# Sequence variants of a nanobody against a DUF433 domain-containing protein

The surface covered by the binder was a helical face of the target, a DUF433 domain-containing protein: a greasy patch bordered by acidic, basic and polar side chains. The binder was a nanobody, and both chains are numbered sequentially. Structures and binding outcomes alike were computed, and nothing here was measured.

Target sequence: MKTAPRVISNPAILGGKLVVKGTRISVEFILELMTSGMTVSEIIKEYPQLTAADIKAAFNQDIATAIT

Starting binder sequence: QVQLQESGGGLVQAGGSLRLSCTYSGQGYLTIAMGWFRQAPGKERETVATINLVFGDTQYADAVKGRFTISRDNAKDTVYLEMNSLKPEDTAVYYCASVSRRRGGPPTLNWGQGTQVTVSS

Predicted starting complex, target first:
């Protein structure tokens, strides 16, 4: 299973926070939007550079963090 | 605080079926994933099935594929484990677990108290 990562860290972007590749939108920000009540569809409408796969990758990263 | 309540365990004969339920709650928390885990005496706890509550993706341990189904009822904040074709080796305490997040906080892993499933031959 070899796909390009959708979530990356770059020190030049938001101090190295995990972001969706090609954007300045952090995993943390996506999860805060969901916690505040936004749906996946609403998030994509407000941030059209994001895809559903990008948001899923952010969730998967957050789940992995909780388990470790 | 996030709270999890399992139900549905019991004694069943081999080849039988059982459905476990787990109701989750937590004011101010978003639950993003749920899972069923089990622990037999003298063994380590193992993953049985998981579900991503936002995207619906499921995953299963090889030992239960084709026999167990994890599902959810979003209206009732409940996750189910439908167990069919039960075998004595499925005997264990089954735990519900969640990954949840509150605003401004890290994700947390939360556990229920467990429900006993006993499969007799």
């Amino acid at each position: 299973m070899k796909t390009a990562p959708r979530v990356i860290s770059n020190p030049a972007i938001l101090g190295g926070k995990l972001v969706v590749k090609g954007t300045r939108i952090s995993v943390e920000f996506i999860l805060e939007l969901m916690t505040s009540g936004m749906t996946v569809s609403e998030i994509i409408k407000e941030y059209p550079q994001l895809t559903a796969a990008d948001i899923k990758a952010a969730f998967n990263q957050d789940i992995a963090t909780a388990i470790t | 605080q996030v709270q999890l309540q399992e139900s549905g365990g019991g004694l069943v004969q081999a080849g039988g079926s059982l459905r476990l339920s787990c109701t989750y709650s937590g004011q101010g928390y978003l639950t993003i994933a749920m899972g069923w885990f089990r622990q037999a005496p003298g063994k380590e706890r193992e993953t049985v099935a998981t579900i991503n509550l936002v995207f619906g993706d499921t995953q299963y341990a090889d030992a239960v594929k084709g026999r167990f189904t994890i599902s959810r009822d979003n209206a009732k904040d409940t996750v189910y484990l439908e167990m069919n074709s039960l075998k004595p080796e499925d005997t264990a305490v089954y735990y519900c677990a969640s990954v949840s997040r509150r605003r401004g906080g890290p994700p947390t892993l939360n556990w229920g108290q467990g429900t006993q499933v006993t499969v007799s031959s």

In the starting model, the target's Met34, Val40, Ile55, Phe59, Ile63 and Ala66 formed most of the greasy patch, with Glu32, Lys56 and Asp62 supplying charge. The binder met it with three loops. From CDR1, Leu30, Ile32 and Ala33 gave nonpolar contacts. From CDR2, Phe55 lay across target Val40, Ile55, Lys56 and Phe59, while Asp57 formed a salt bridge with target Lys56. From CDR3, Arg101 paired with target Asp62, and the backbone of Gly104 hydrogen-bonded to target Glu32. Each variant below was compared with the incumbent, the best design up to that point.

## 1. Arg103 to Lys, Gly104 to Thr

In the predictions, the mutant carrying Arg103 to Lys and Gly104 to Thr looked like a wash, and the incumbent stayed. Both positions are in CDR3. Arg103 had only grazed target Glu32, Thr35 and Ser36; Lys103 settled against Thr35. Thr104 kept only a light contact with Glu32, without the backbone hydrogen bond. Lysine preserves arginine's positive charge, which may be why the swap was tolerated.

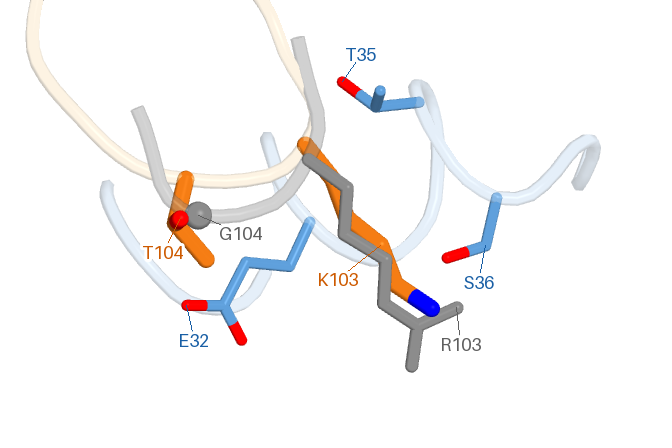
Arg103 to Lys and Gly104 to Thr near target Glu32, Thr35 and Ser36, with the old side chains gray, the new ones orange and the target's residues blue. These views use one predicted model apiece and draw its polar contacts as dashes; the text goes by what most predictions agree on, which may be fewer bonds.

## 2. Phe55 to Met, Thr108 to Val

The predicted effect of Phe55 to Met with Thr108 to Val was detrimental, so the incumbent was kept. Phe55, in CDR2, had covered target Val40, Ile55, Lys56 and Phe59, whereas Thr108 had only brushed Ala66. The variant's pose was too uncertain to read new contacts. Methionine is greasy but lacks an aromatic ring, a plausible source of the loss, although the change at 108 was not tested separately.

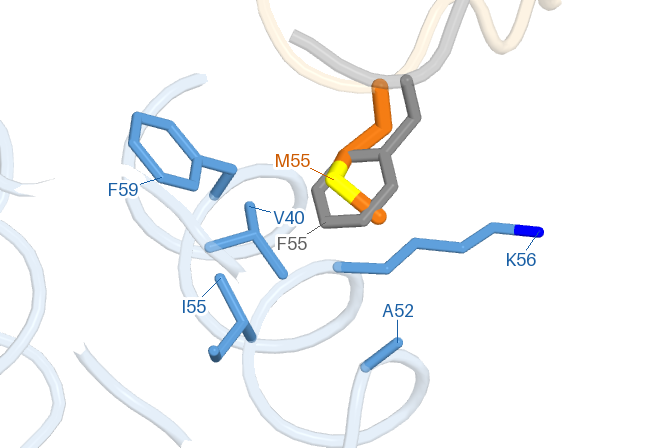
Phe55 to Met beside target Val40, Ala52, Ile55, Lys56 and Phe59.

## 3. Pro106 to Gly

Predicted binding after Pro106 to Gly was stronger, and the variant became the incumbent. Neither residue, in CDR3, made a steady contact with the target. Elsewhere in the loop, Arg101 now lay against target Asp62, which it already paired with, and Arg103 against target Thr35. Glycine is more flexible than proline, so the loop may have settled more favorably, but the contacts do not prove it.

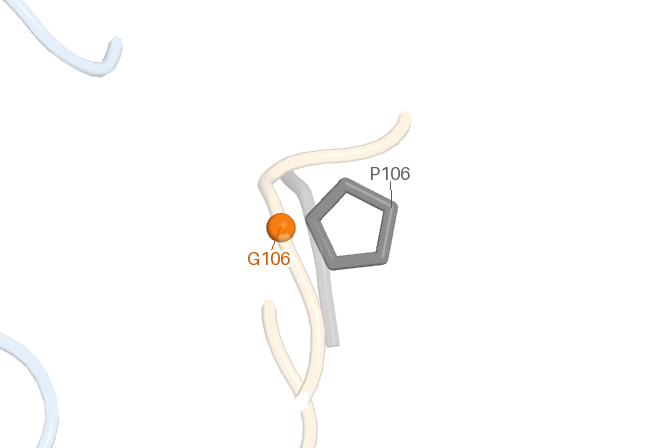
Pro106 to Gly, with no target residue close enough to be drawn.

## 4. Phe55 to Leu, Arg101 to Met

Were the binder to take on Phe55 to Leu and Arg101 to Met, the predicted result would be a large loss of binding; the incumbent remained. Phe55 had lain against target Ile55, Lys56 and Phe59, and Arg101 had held its salt bridge with target Asp62. No reliable pose replaced them. Methionine carries no charge to pair with Asp62, which probably contributed, but the two changes cannot be separated.

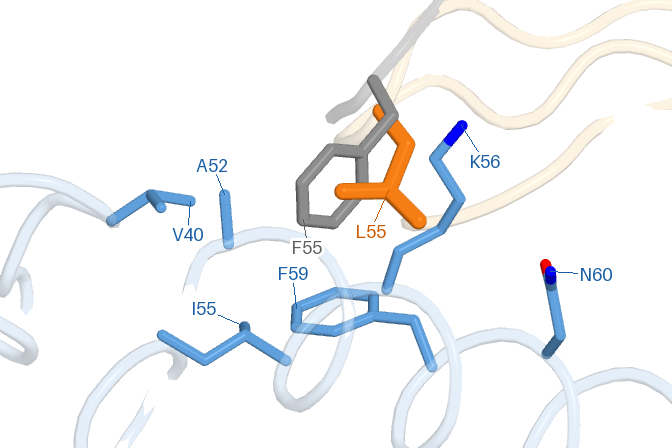
Phe55 to Leu, the variant laid onto the earlier design's pose, near target Val40, Ala52, Ile55, Lys56, Phe59 and Asn60.

## 5. Thr31 to Leu, Asn52 to Ser, Gly106 to Pro

The mutant combining Thr31 to Leu, Asn52 to Ser and Gly106 to Pro looked, by prediction, like a wash, and the incumbent was retained. Positions 31 and 106 touched nothing steadily before or after. In CDR2, Asn52 had hydrogen-bonded to target Asn60; Ser52 only skimmed target Ile63. Binder Phe37 gained contact with target Ile67, while Ile32 lost Asp62 and Val99 lost Ile63. These mixed shifts may have offset one another. The return to proline brought no clear penalty in this combination.

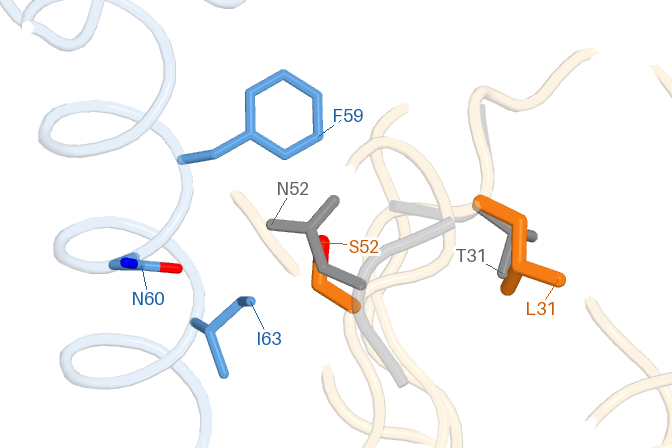
Asn52 to Ser and Thr31 to Leu near target Phe59, Asn60 and Ile63.

## 6. Ile32 to Gln, Ala33 to Phe, Met34 to Val

The predicted effect of Ile32 to Gln, Ala33 to Phe and Met34 to Val together was favorable, and all three were carried forward. In CDR1, Gln32 kept contact with target Phe59 and Ile63 and added a hydrogen bond to Asp62. Phe33 reached target Ile67 as well as the Ile63 that Ala33 had touched. Position 34 of the binder met no target residue in either form. A polar group facing an acid and a larger greasy one facing isoleucines both suit this surface, but the gain belongs to the set.

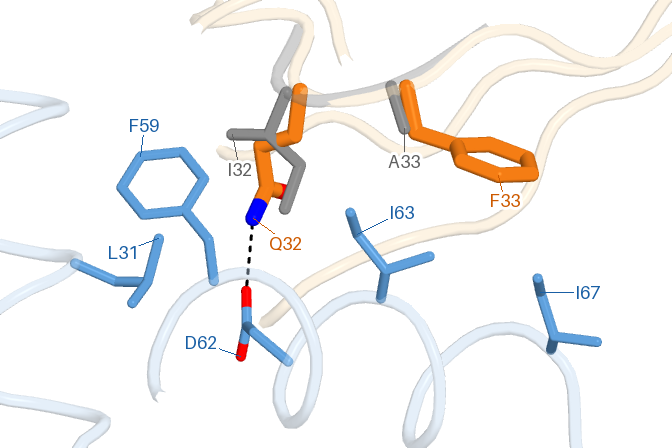
Ile32 to Gln and Ala33 to Phe near target Leu31, Phe59, Asp62, Ile63 and Ile67.

## 7. Gln32 to Ile, Ser100 to Thr

Predicted binding after Gln32 to Ile and Ser100 to Thr was weaker, so the incumbent stood. Ile32 still lay against target Phe59, Asp62 and Ile63, but the hydrogen bond to Asp62 was gone. Isoleucine has no polar side-chain group to replace it, a likely cost. Position 100, in CDR3, had no steady contact in either form, though its share in the result remains untested.

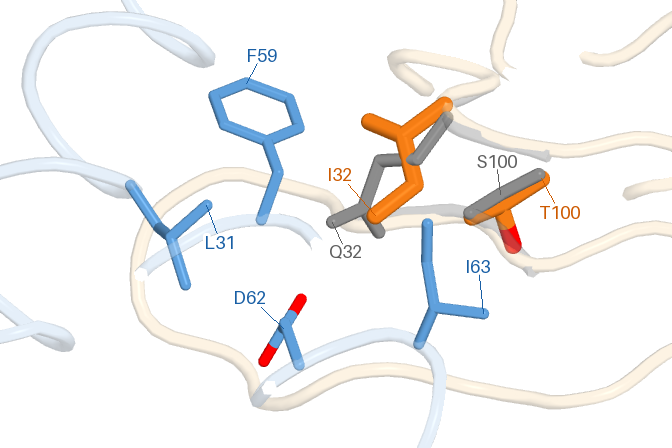
Gln32 to Ile and Ser100 to Thr near target Leu31, Phe59, Asp62 and Ile63.

## 8. Gly104 to Leu, Thr108 to Ser

Were the binder to adopt Gly104 to Leu and Thr108 to Ser, a large loss of binding would be expected; the incumbent was unchanged. The backbone hydrogen bond from Gly104 to target Glu32 disappeared, and Leu104 made no steady contact. Ser108 grazed target Ala66 just as Thr108 had. A bulky greasy side chain is a poor match for an acid, which may explain why leucine fared worse here than threonine had in the first variant.

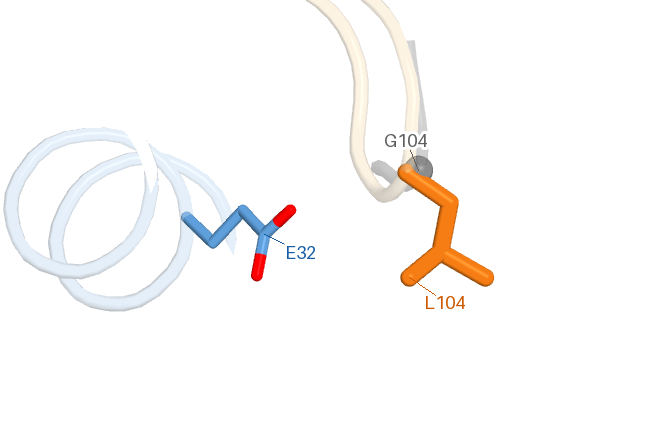
Gly104 to Leu near target Glu32.

## 9. Arg102 to Ile, Pro107 to Tyr, Leu109 to Asn

In the predictions, the mutant with Arg102 to Ile, Pro107 to Tyr and Leu109 to Asn looked like a large step backward, leaving the incumbent in place. All three sit in CDR3. Pro107 had rested on target Asp62 and Ala66, Leu109 on Ile67, and Arg102 had only skimmed Thr35. The model offered no dependable replacement contacts. Polar asparagine suits Ile67 less well than leucine does, but any of the three could have caused the drop.

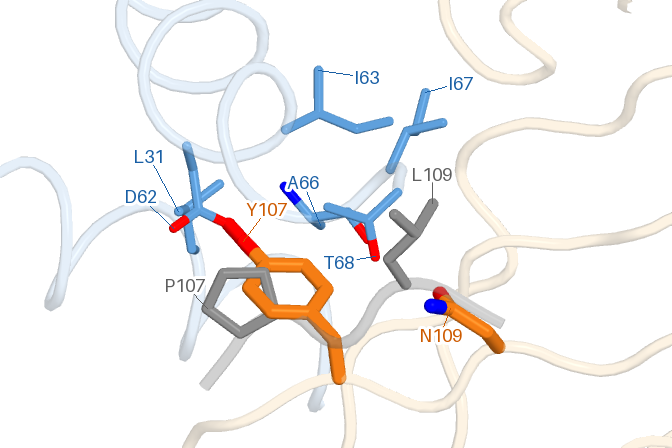
Pro107 to Tyr and Leu109 to Asn near target Leu31, Asp62, Ile63, Ala66, Ile67 and Thr68.

## 10. Leu30 to Asn, Arg101 to Asn

The predicted effect of Leu30 to Asn with Arg101 to Asn was strongly detrimental, and neither was kept. Leu30, in CDR1, had touched target Met34, Thr35 and Phe59; Arg101 had lain against Leu31 and paired with Asp62. The new arrangement could not be modelled with confidence. Asparagine is polar at the first site and uncharged at the second, so both changes plausibly hurt.

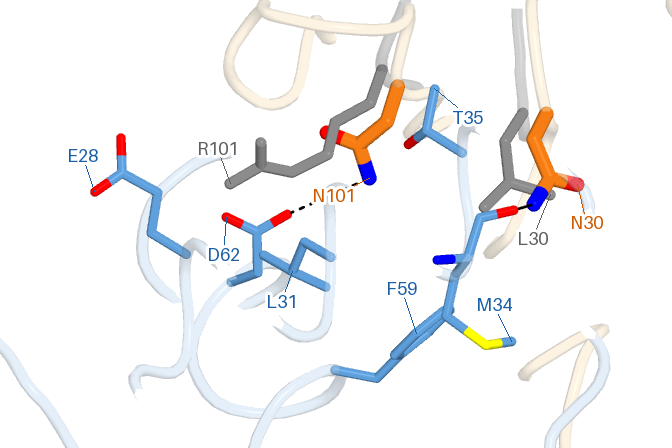
Arg101 to Asn and Leu30 to Asn near target Glu28, Leu31, Met34, Thr35, Phe59 and Asp62.

## 11. Arg101 to Glu, Arg102 to Pro, Thr108 to His

Predicted binding after Arg101 to Glu, Arg102 to Pro and Thr108 to His was much weaker, and the incumbent held. Of these positions, only Arg101 had made firm contacts, with target Leu31 and Asp62. Glutamate would place a negative charge where arginine had paired with an acid, so repulsion is a reasonable inference. The pose was unreliable, and the other two changes may also have contributed.

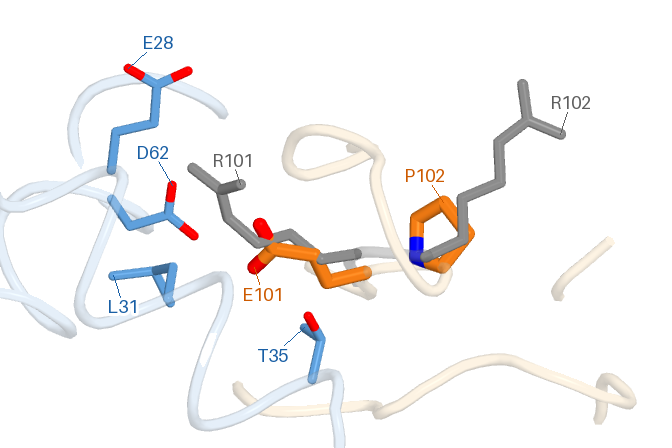
Arg101 to Glu and Arg102 to Pro near target Glu28, Leu31, Thr35 and Asp62.

## 12. Phe33 to Leu, Phe55 to Met, Asp57 to Glu

Were the binder to take on Phe33 to Leu, Phe55 to Met and Asp57 to Glu, the model would expect a loss of binding; the incumbent stayed. Leu33 kept target Ile63 but lost Ile67. Met55 kept only Lys56 of the four residues Phe55 had covered. Glu57 preserved the salt bridge with Lys56, as its matching charge would allow. The lost greasy contact at 33 and 55 is the likelier cause, with no way to divide it.

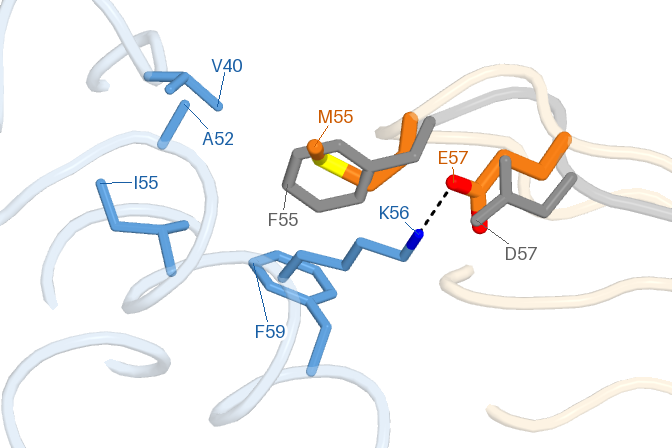
Phe55 to Met and Asp57 to Glu near target Val40, Ala52, Ile55, Lys56 and Phe59.

## 13. Val54 to Ala, Phe55 to His, Arg103 to Tyr

The mutant bearing Val54 to Ala, Phe55 to His and Arg103 to Tyr looked, in prediction, like a large step backward, and was dropped. Val54 had touched target Phe59, beside the broader coverage by Phe55. The Arg103 side chain had met Thr35 and Ser36 and hydrogen-bonded to the backbone of Ser36. None of this was confidently replaced. Histidine is aromatic but more polar than phenylalanine, a poorer fit to a greasy patch; the other changes confound the result.

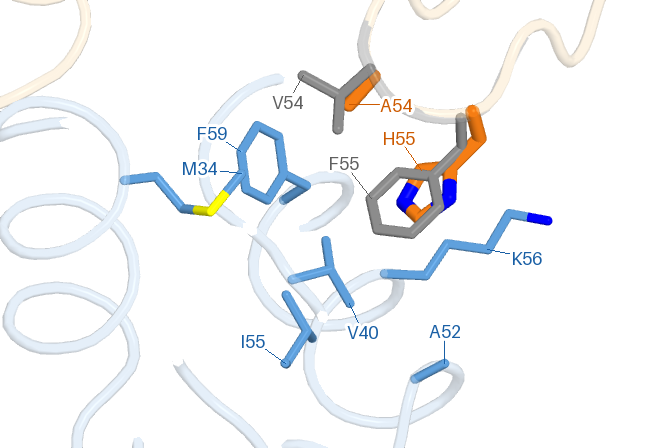
Phe55 to His and Val54 to Ala, the variant laid onto the earlier design's pose, near target Met34, Val40, Ala52, Ile55, Lys56 and Phe59.

## 14. Thr31 to Pro, Gly105 to Ser

The predicted effect of Thr31 to Pro with Gly105 to Ser was favorable, and the pair entered the incumbent. Pro31 made no steady contact, like Thr31 before it, and Ser105 merely grazed target Glu32. Asn52 gained contact with target Phe59, while Leu30 lost its own contact there. These small exchanges do not explain the improvement, nor show which change mattered.

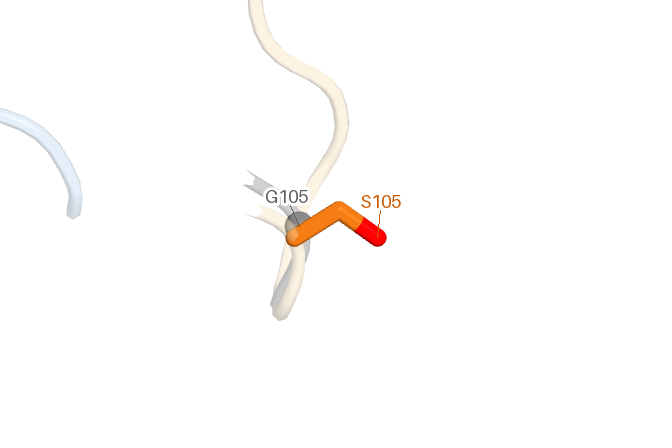
Gly105 to Ser, with no target residue close enough to be drawn.

## 15. Phe33 to Val, Phe55 to Leu, Arg103 to Leu

Predicted binding after Phe33 to Val, Phe55 to Leu and Arg103 to Leu was much weaker, so the incumbent was kept. Phe33 had covered target Ile63 and Ile67, Phe55 its usual four residues, and Arg103 Thr35. No trustworthy pose emerged. Valine and leucine are greasy but smaller than phenylalanine, so poorer coverage is a fair inference, though the loss of charge at 103 came along with it.

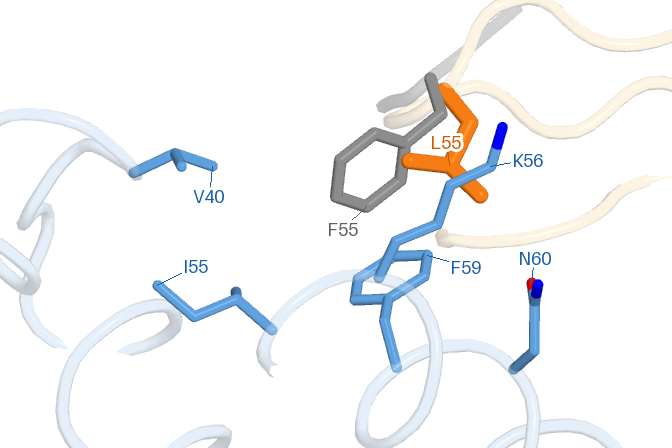
Phe55 to Leu, the variant laid onto the earlier design's pose, near target Val40, Ile55, Lys56, Phe59 and Asn60.

## 16. Leu30 to Thr, Gly104 to Val

Were the binder to carry Leu30 to Thr and Gly104 to Val, a large loss of binding would be predicted; the incumbent remained. Thr30 lost target Met34 and Thr35, and Val104 lost the backbone hydrogen bond to Glu32. Gln32 also gave up Asp62 and Ile63, and Val99 gave up Ile67. Threonine is less greasy than leucine, which may have weakened the CDR1 contact, but the wider disruption cannot be assigned to either change.

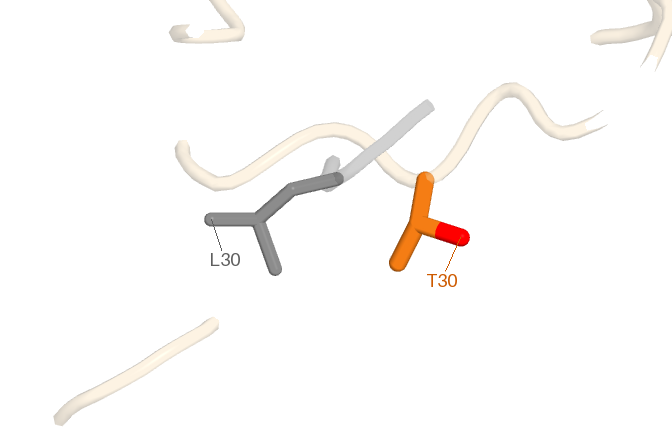
Leu30 to Thr, the old binder laid onto the new pose, with no target residue close enough to be drawn.

## 17. Asp57 to Asn, Arg103 to Gln, Gly104 to Asp

The mutant with Asp57 to Asn, Arg103 to Gln and Gly104 to Asp looked, by prediction, like a large step backward, and the incumbent stood. Asp57 had paired with target Lys56, Arg103 had touched Thr35, and the Gly104 backbone had bonded to Glu32. The modelled pose was too unsure to show what followed. The changes removed one charge from each of two sites and set a new acid near Glu32, an unfavorable electrostatic shift overall, with no single culprit identified.

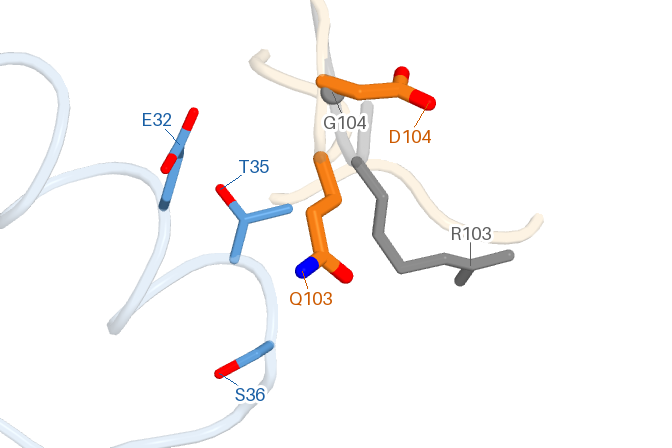
Arg103 to Gln and Gly104 to Asp near target Glu32, Thr35 and Ser36.

## 18. Phe33 to Ile, Thr108 to Ile

The predicted effect of Phe33 to Ile with Thr108 to Ile was strongly detrimental, and the incumbent was unchanged. Phe33 had lain against target Ile63 and Ile67; Thr108 had only skimmed Ala66. No firm pose showed where either isoleucine went. Isoleucine is greasy but smaller than phenylalanine and not aromatic, which may have cost coverage at 33, although the change at 108 leaves some doubt.

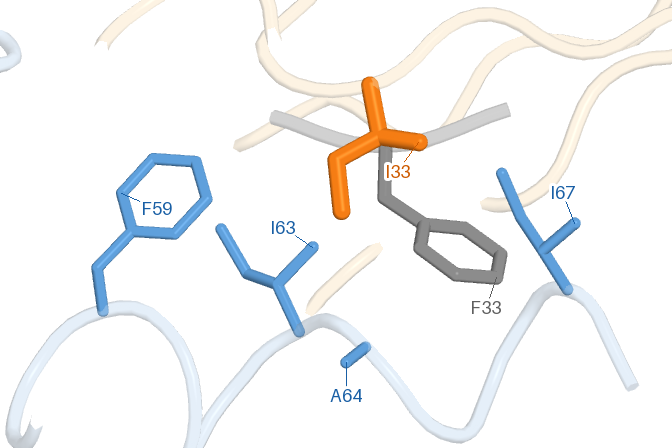
Phe33 to Ile near target Phe59, Ile63, Ala64 and Ile67.

## Final design

The last incumbent, from variant 14, was the best design overall. It differed from the start by Pro31, Gln32, Phe33, Val34, Ser105 and Gly106, and was predicted to bind far better, with moderate confidence in its interface.

Final binder sequence: QVQLQESGGGLVQAGGSLRLSCTYSGQGYLPQFVGWFRQAPGKERETVATINLVFGDTQYADAVKGRFTISRDNAKDTVYLEMNSLKPEDTAVYYCASVSRRRGSGPTLNWGQGTQVTVSS

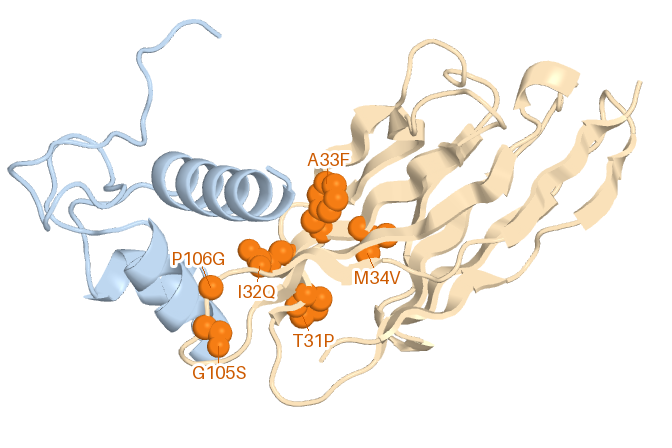
The whole final complex, with the target pale blue, the binder pale orange and the side chains that differ from the start shown as orange spheres.

## What this target wants from a binder

The predictions favored broad, greasy side chains over the target's nonpolar patch. Phenylalanine at 55 served target Val40, Ile55, Lys56 and Phe59; methionine, leucine and histidine all accompanied losses. Phenylalanine at 33 suited Ile63 and Ile67, and leucine, valine and isoleucine fared worse in combination. Leucine at 30 was preferable to asparagine or threonine, again with other changes present.

Around that patch, charge and polarity had to match. The predictions favored arginine at 101, facing target Asp62 and, in the final model, Glu32 as well; every uncharged or acidic replacement coincided with a large loss. An acid at 57 suited Lys56, and glutamine at 32 suited Asp62. At 103, lysine was tolerated alongside another change, whereas uncharged residues appeared only in much weaker variants.

Glycine at 104 was the safest choice beside Glu32: threonine passed in one pairing, but leucine, valine and aspartate came with large losses. Glycine at 106 helped when tested alone, though proline later returned without clear cost in a combination. The benefit of Pro31 and Ser105 remains shared and unexplained. Overall, the predictions advise against trimming the phenylalanines, removing or reversing the charges that face target Asp62 and Lys56, or placing greasy bulk or an acid next to Glu32.